# Side-chain replacements in a nanobody against a RelE/StbE toxin

The target is a type II toxin-antitoxin system mRNA interferase toxin of the RelE/StbE family, from the Patescibacteria group.

Target sequence: MEIILSHDASKQYKRLPISDKTKINKKLITLYQDPYGGKKLAGELEGIRSLRVWPYCILYAINKKTNMVEMHKIAHRQSVYK

Starting nanobody, numbered sequentially along the chain: EVQLQASGGGLVQAGGSLRLSCAASRSIRTAIELGWYRQAPGKQRELVASIFSDGSTEYPDSVKGRFAISRDNAENTVYLQMNSLKPEDTAVYYCNTERVILGDFWGQGTQVTVSS

Co-folded model of the target and the binder:
């Protein structure tokens, strides 16, 4: 599966320091091996998965029709689940 | 592993126009950002246009209103329309894309020379 970023996720990624991008990229590589590896979320976030990369969380969904991992948000852990 | 080929440069008189093209060897649909940069002799490379996945664009004040970036996902090509060109716009122009994991990719430059 390829990984595509939303507009919001793209801006969030671009603002990160190189060191944080490196950590996030290492975690994103794991999604090529197992796109379902993130924690399933519930409630208003049903269908969304969370992948932790301290101090951030990556919120993503799997679109089976397009065969894509869709990253919706990269946010600080304290604010990501609002 | 993403190859970018910039073209469309040349010699033009002040007040003239040029359209630069940047062809990508892979789909540009998943790119975080597509951009054009320029570098004049003895100066640092500077951003002149960016386009994001939602079609939004950004320009520095030095070119705002004169330059326009666009993309054609079906042709895997990014364009830079340069109008009202000035001698100060003389530079090598580079296209760039950023992708998660793979990093930044740069095209070979295309020379733009604006004569007075």

All structures and outcomes here are computed, and none is confirmed by experiment.

## Ile101 to Val

Does Ile101 to Val, in CDR3, give the binder better predicted affinity than the starting design has?

Result: No, poorer predicted affinity. Ile101 lies against the target's helical Asn25, Leu28, Ile29 and Tyr32, and its backbone hydrogen-bonds to Asn25. The variant cannot be placed reliably, but valine, one carbon shorter, may underfill this largely nonpolar patch.

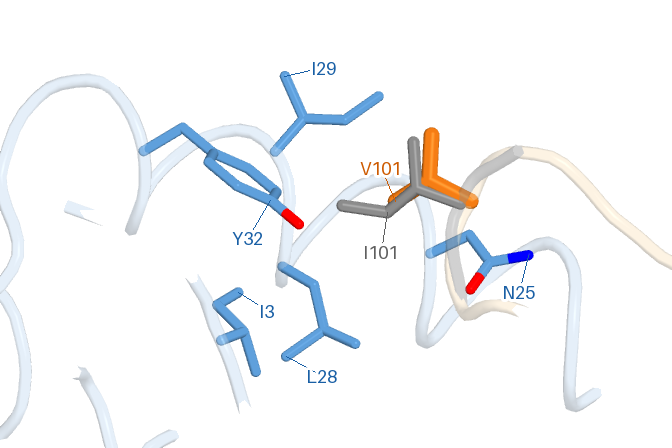
Ile101 to Val beside target Asn25, Leu28, Ile29 and Tyr32, with the old side chain gray, the new one orange and target residues blue. Only one of the repeated predictions is pictured each time, with dashes for its possible hydrogen bonds; the text follows the consensus of the predictions, so the two can differ.

## Ile101 to Gln

Indicate whether Ile101 to Gln raises, lowers or preserves predicted binding.

Result: It lowers predicted binding sharply. Again no dependable pose emerges. A polar amide is probably a poor substitute for hydrocarbon beside the target's Leu28 and Ile29. The starting design stays.

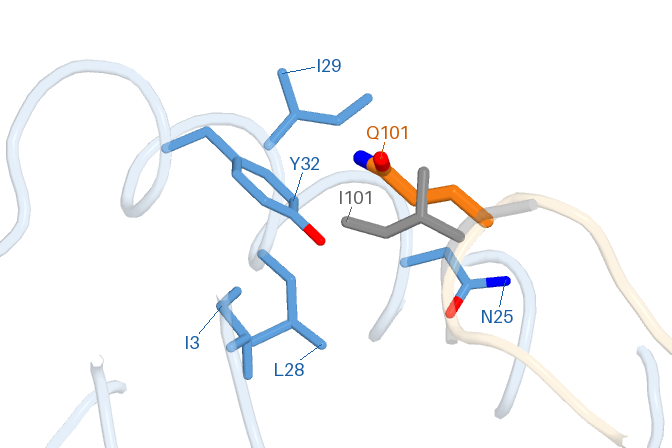
Ile101 to Gln near target Asn25, Leu28, Ile29 and Tyr32.

## Ile32 to Val

Is Ile32 to Val, in CDR1, expected to enhance or reduce affinity?

Result: It is expected to enhance affinity. Valine keeps isoleucine's contacts with target Leu5, Ser10, Tyr13 and Lys14 and adds a backbone hydrogen bond to Ser10, although binder Asp54 loses its contact with target His7. The smaller side chain may let the loop settle closer. Val32 is carried forward.

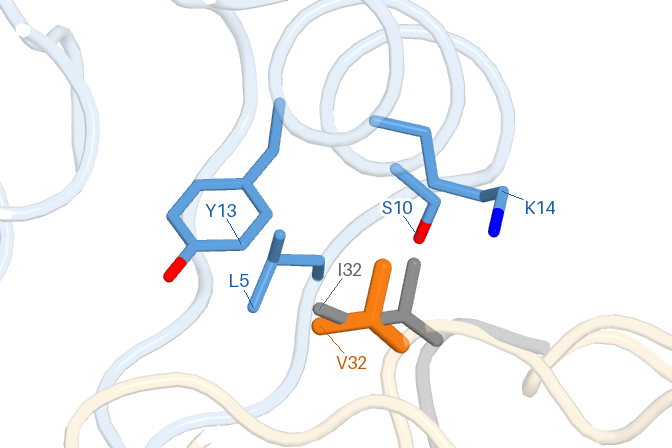
Ile32 to Val among target Leu5, Ser10, Tyr13 and Lys14.

## Ser56 to Gln and Ile101 to Glu

Would a variant with Ser56 to Gln in CDR2 and Ile101 to Glu in CDR3 outcompete the best design so far?

Result: No, it is predicted to lose badly. Ser56 only grazes target His7, whereas Ile101 covers the nonpolar patch. The new pose is uncertain. Placing a charge on that patch is the likelier cause, though neither replacement is tested alone.

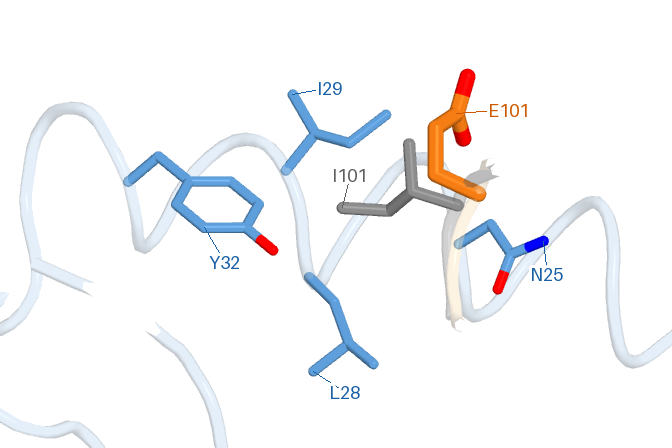
Ile101 to Glu near target Asn25, Leu28, Ile29 and Tyr32.

## Ser53 to Ala

What would you expect from Ser53 to Ala in CDR2?

Result: Expect stronger binding, probably. Serine touches target Ile4 and hydrogen-bonds to the backbone of Leu5, while alanine keeps only the Ile4 contact. The contacts do not explain the gain, though a hydroxyl may cost more to strip of water than its bond repays. Ala53 is kept.

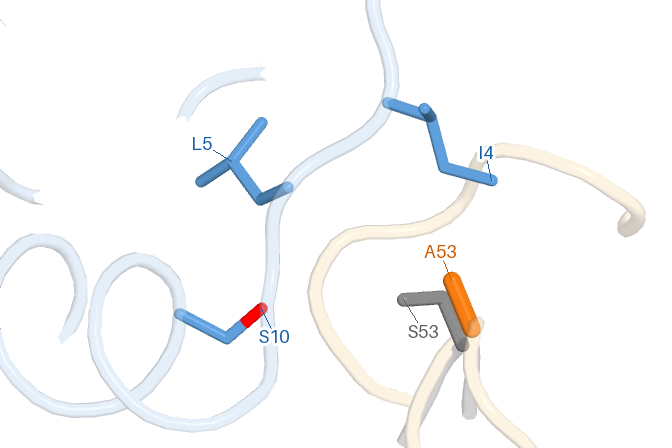
Ser53 to Ala beside target Ile4, Leu5 and Ser10.

## Phe52 to Trp

Does Phe52 to Trp, in CDR2, improve predicted affinity over the best design so far?

Result: No, predicted affinity is poorer. Both rings rest on target His7, Ser10 and Lys11. Binder Asp54 regains His7, but Val32 loses target Leu5 and Lys14, and Glu58 loses its hydrogen bond to His7. The larger ring seems to push neighbouring binder residues out of position.

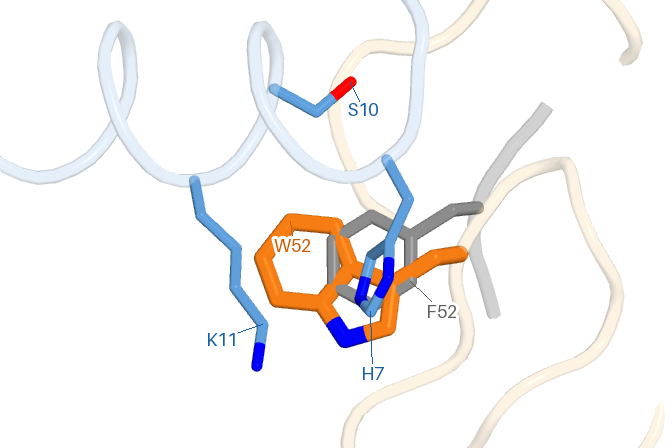
Phe52 to Trp against target His7, Ser10 and Lys11.

## Glu33 to Leu

Indicate whether Glu33 to Leu, in CDR1, raises, lowers or preserves predicted binding.

Result: It lowers predicted binding. Glutamate lies along target Lys14 and forms a salt bridge with it. Leucine still touches the lysine but cannot pair with its charge, and binder Val32 loses Lys14 too. The negative charge appears to matter here.

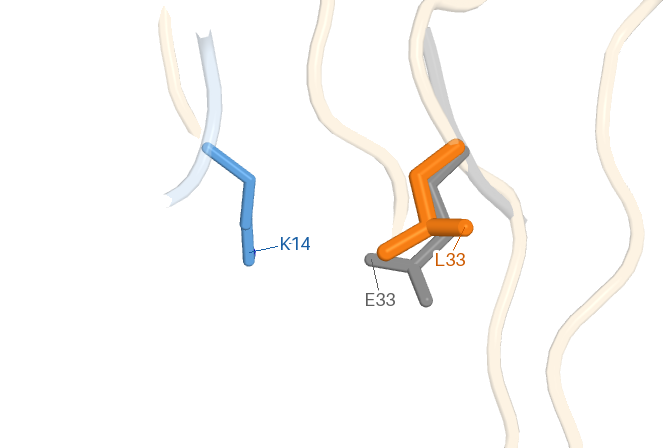
Glu33 to Leu beside target Lys14.

## Glu98 to Trp and Ile101 to His

Are Glu98 to Trp and Ile101 to His, both in CDR3, together expected to enhance or reduce affinity?

Result: They are expected to reduce it greatly. Glu98 touches target Tyr13 and forms salt bridges with Lys14 and Lys21, which tryptophan cannot do. Histidine brings a polar ring to the nonpolar patch. With two replacements and no trustworthy pose, the loss cannot be assigned to either.

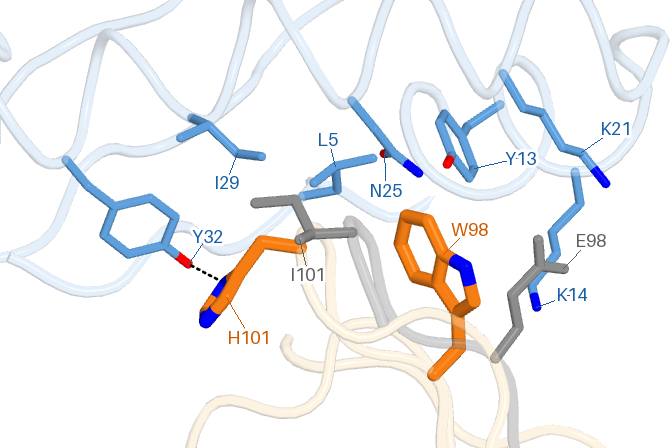
Glu98 to Trp and Ile101 to His near target Tyr13, Lys14, Lys21, Asn25, Ile29 and Tyr32.

## Asp54 to Tyr and Val100 to Leu

Would a variant with Asp54 to Tyr in CDR2 and Val100 to Leu in CDR3 outcompete the best design so far?

Result: Yes, it is predicted to. Asp54 only brushes target His7, whereas tyrosine lies along Ile4, Leu5 and Ser6. Leu100 keeps valine's contacts with target Leu5, Tyr13 and Leu28 and also reaches Ile3. Binder Ile101 switches its backbone hydrogen bond from Asn25 to Tyr13, and Thr30 loses target Glu2. Fuller coverage of the target's nonpolar first strand plausibly helps, though the credit cannot be divided. Both replacements are kept.

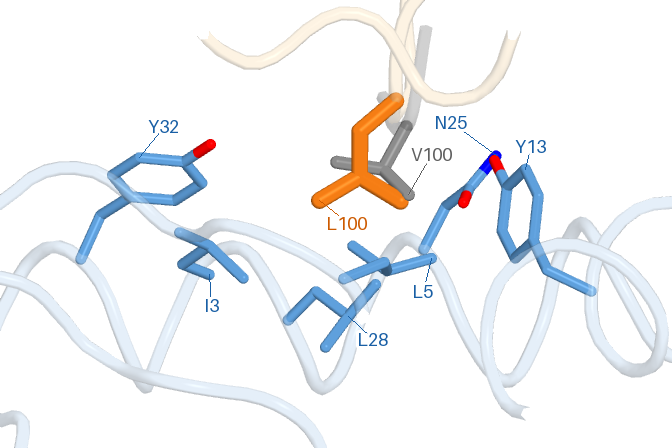
Val100 to Leu among target Ile3, Leu5, Tyr13 and Leu28.

## Thr30 to Lys and Ile101 to Tyr

What would you expect from Thr30 to Lys in CDR1 combined with Ile101 to Tyr in CDR3?

Result: Expect much weaker binding. Thr30 hardly meets the target, while lysine touches Met68 and forms a salt bridge with Glu2. Tyr101 keeps target Asn25 and gains Leu28 and Ile29, but gives up Tyr32 and the backbone bond to Tyr13. Binder Ser56 and Glu58 gain contacts with His7, yet Val32 loses Lys14, Glu98 loses its salt bridge to Lys14, and Leu100 loses Leu5. The bulky ring may unseat the binder, though Lys30 could also contribute.

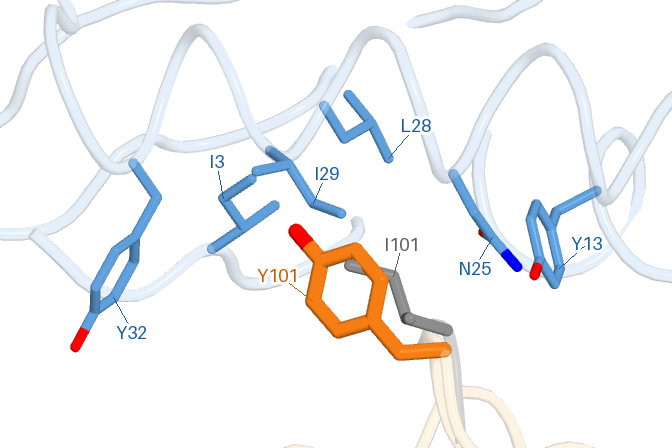
Ile101 to Tyr near target Tyr13, Asn25, Leu28, Ile29 and Tyr32.

## Glu58 to Lys

Does Glu58 to Lys, in CDR2, give better predicted affinity than the best design so far has?

Result: No, poorer predicted affinity. Glutamate hydrogen-bonds to target His7 and forms a salt bridge with Lys11. Lysine makes no lasting contact, probably because it cannot replace the acid's pairing with either. New contacts from binder Thr30 to Ile3 and Ser56 to His7 do not compensate.

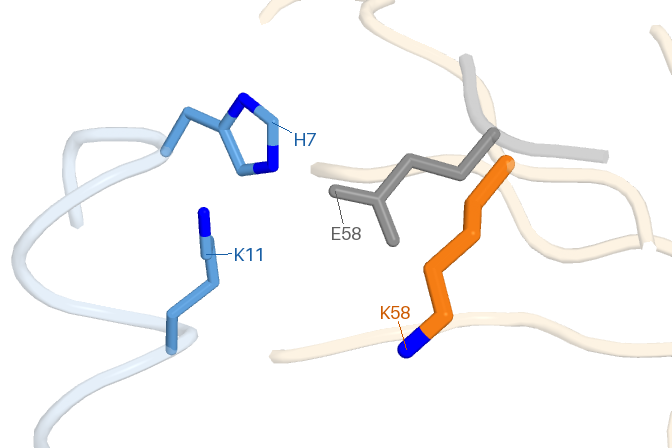
Glu58 to Lys near target His7 and Lys11.

## Arg29 to Gly and Ile101 to Phe

Indicate whether Arg29 to Gly in CDR1, together with Ile101 to Phe in CDR3, raises, lowers or preserves predicted binding.

Result: The pair lowers predicted binding. Glycine gives up arginine's contact with target Met68. Phe101 touches Asn25, Leu28, Ile29 and Tyr32 but lacks the backbone bond to Tyr13. Binder Tyr54 gains a hydrogen bond to Glu70, and Ser56 and Glu58 gain contacts with His7. As in the Tyr101 variant, however, Val32 loses Lys14 and Leu100 loses Leu5. This suggests that a ring at 101 displaces the central contacts, although Gly29 may share the blame.

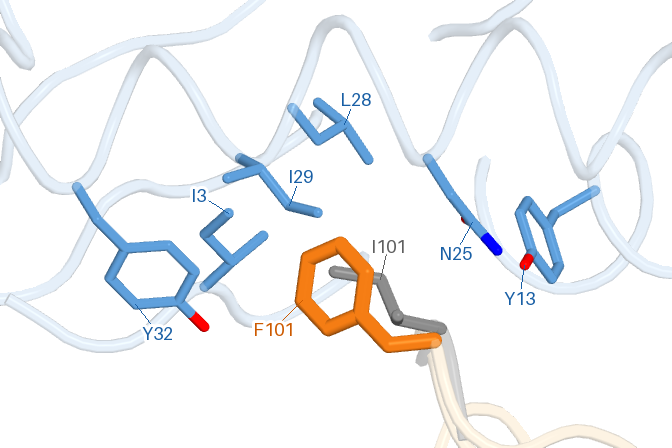
Ile101 to Phe near target Tyr13, Asn25, Leu28, Ile29 and Tyr32.

## Ser56 to Tyr

Is Ser56 to Tyr, in CDR2, expected to enhance or reduce affinity?

Result: It is expected to do neither. Tyrosine rests against target His7, which serine only skims, but this apparently peripheral contact brings no clear gain. Ser56 stays.

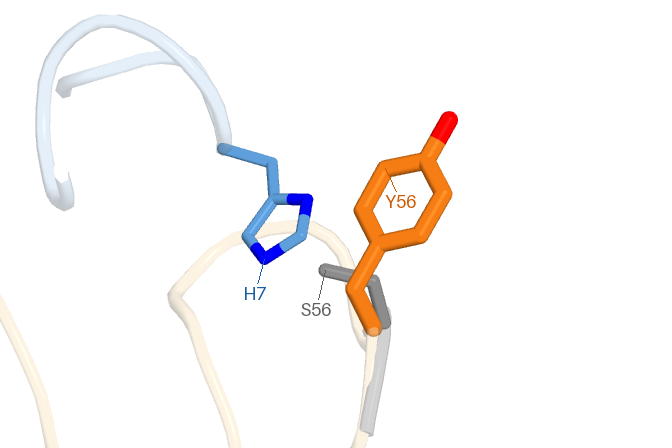
Ser56 to Tyr beside target His7.

## Glu58 to His

Would the Glu58 to His variant outcompete the best design so far?

Result: No, it is predicted to lose. Like lysine, histidine holds neither target His7 nor Lys11. Because histidine is mostly neutral, the loss of the acid probably explains both outcomes better than repulsion alone.

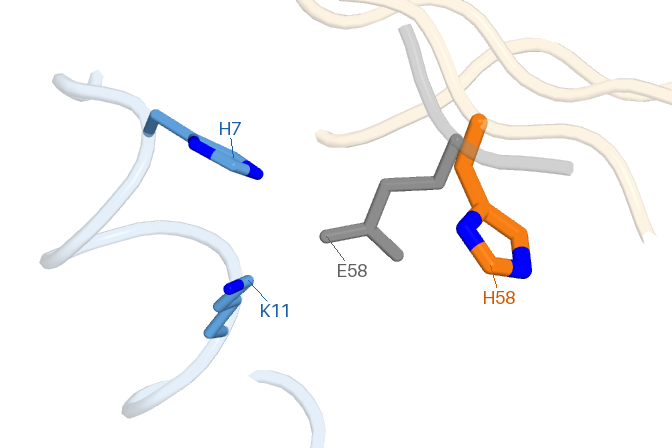
Glu58 to His near target His7 and Lys11.

## Tyr54 to Leu

What would you expect from Tyr54 to Leu in CDR2?

Result: Expect roughly unchanged binding. Leucine keeps target Ile4 but loses Leu5 and Ser6, while binder Thr30 gains contact and a hydrogen bond with target Glu2. These changes may offset each other, and an aromatic ring seems dispensable here. Tyr54 stays.

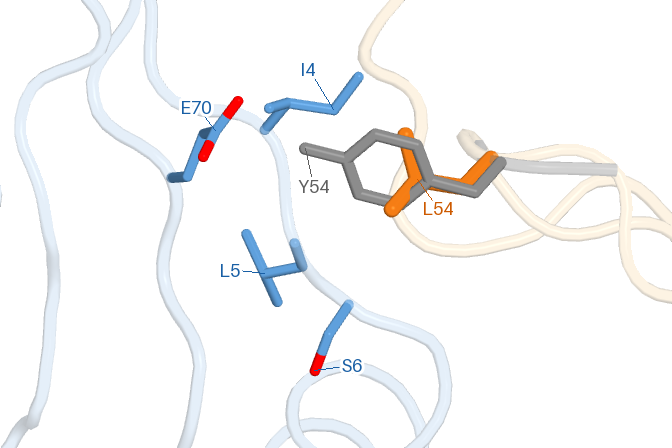
Tyr54 to Leu near target Ile4, Leu5 and Ser6.

## Arg29 to Lys

Does Arg29 to Lys, in CDR1, improve predicted affinity over the best design so far?

Result: No, predicted affinity is about equal. Lysine keeps the positive charge but trades target Met68 for a glancing touch on Ile4, and binder Thr30 again hydrogen-bonds to Glu2. The Met68 contact appears replaceable. Arg29 stays.

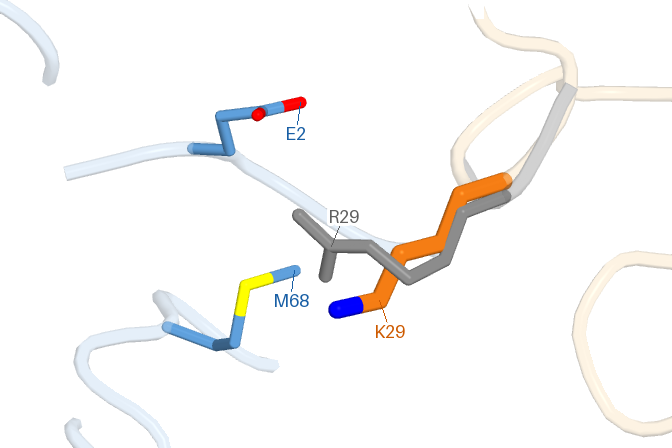
Arg29 to Lys near target Glu2 and Met68.

## What this target wants from a binder

The best design overall carries Ile32 to Val, Ser53 to Ala, Asp54 to Tyr and Val100 to Leu. Its interface is modelled with confidence, and it is predicted to bind far better than the starting design.

Final sequence: EVQLQASGGGLVQAGGSLRLSCAASRSIRTAVELGWYRQAPGKQRELVASIFAYGSTEYPDSVKGRFAISRDNAENTVYLQMNSLKPEDTAVYYCNTERLILGDFWGQGTQVTVSS

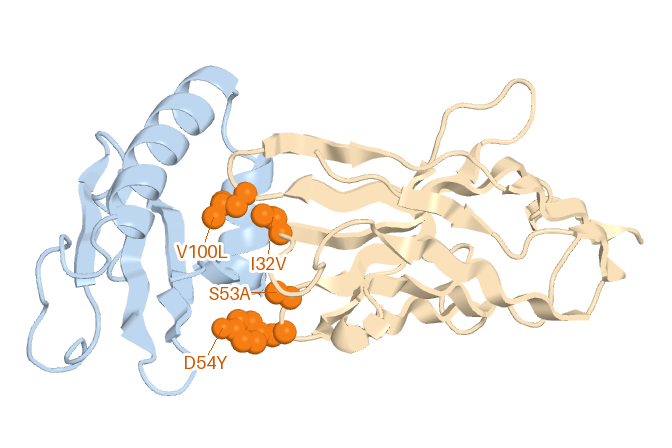
The final complex, with the target pale blue, the binder pale orange and side chains that differ from the start as orange spheres.

The predictions favor closely fitted nonpolar side chains over the target's first strand and neighbouring helices. Binder Val32 and Leu100 cover Leu5 and Tyr13, while Ala53 and either tyrosine or leucine at 54 meet Ile4. Phenylalanine suits position 52, against His7, Ser10 and Lys11. Isoleucine is favored at 101, near Asn25 and Tyr32: every variant replacing it fares worse, though only valine and glutamine are tested alone.

They also favor acids facing the target's lysines: Glu33 for Lys14, Glu58 for Lys11 and, on less direct evidence, Glu98 for Lys14 and Lys21. Position 29 tolerates lysine and position 56 tolerates tyrosine, without gain.

The changes the predictions disfavor are removing those acids, enlarging Phe52, and putting a shorter, polar or aromatic side chain at 101. An added contact at the edge seems worth little if it disturbs the central ones.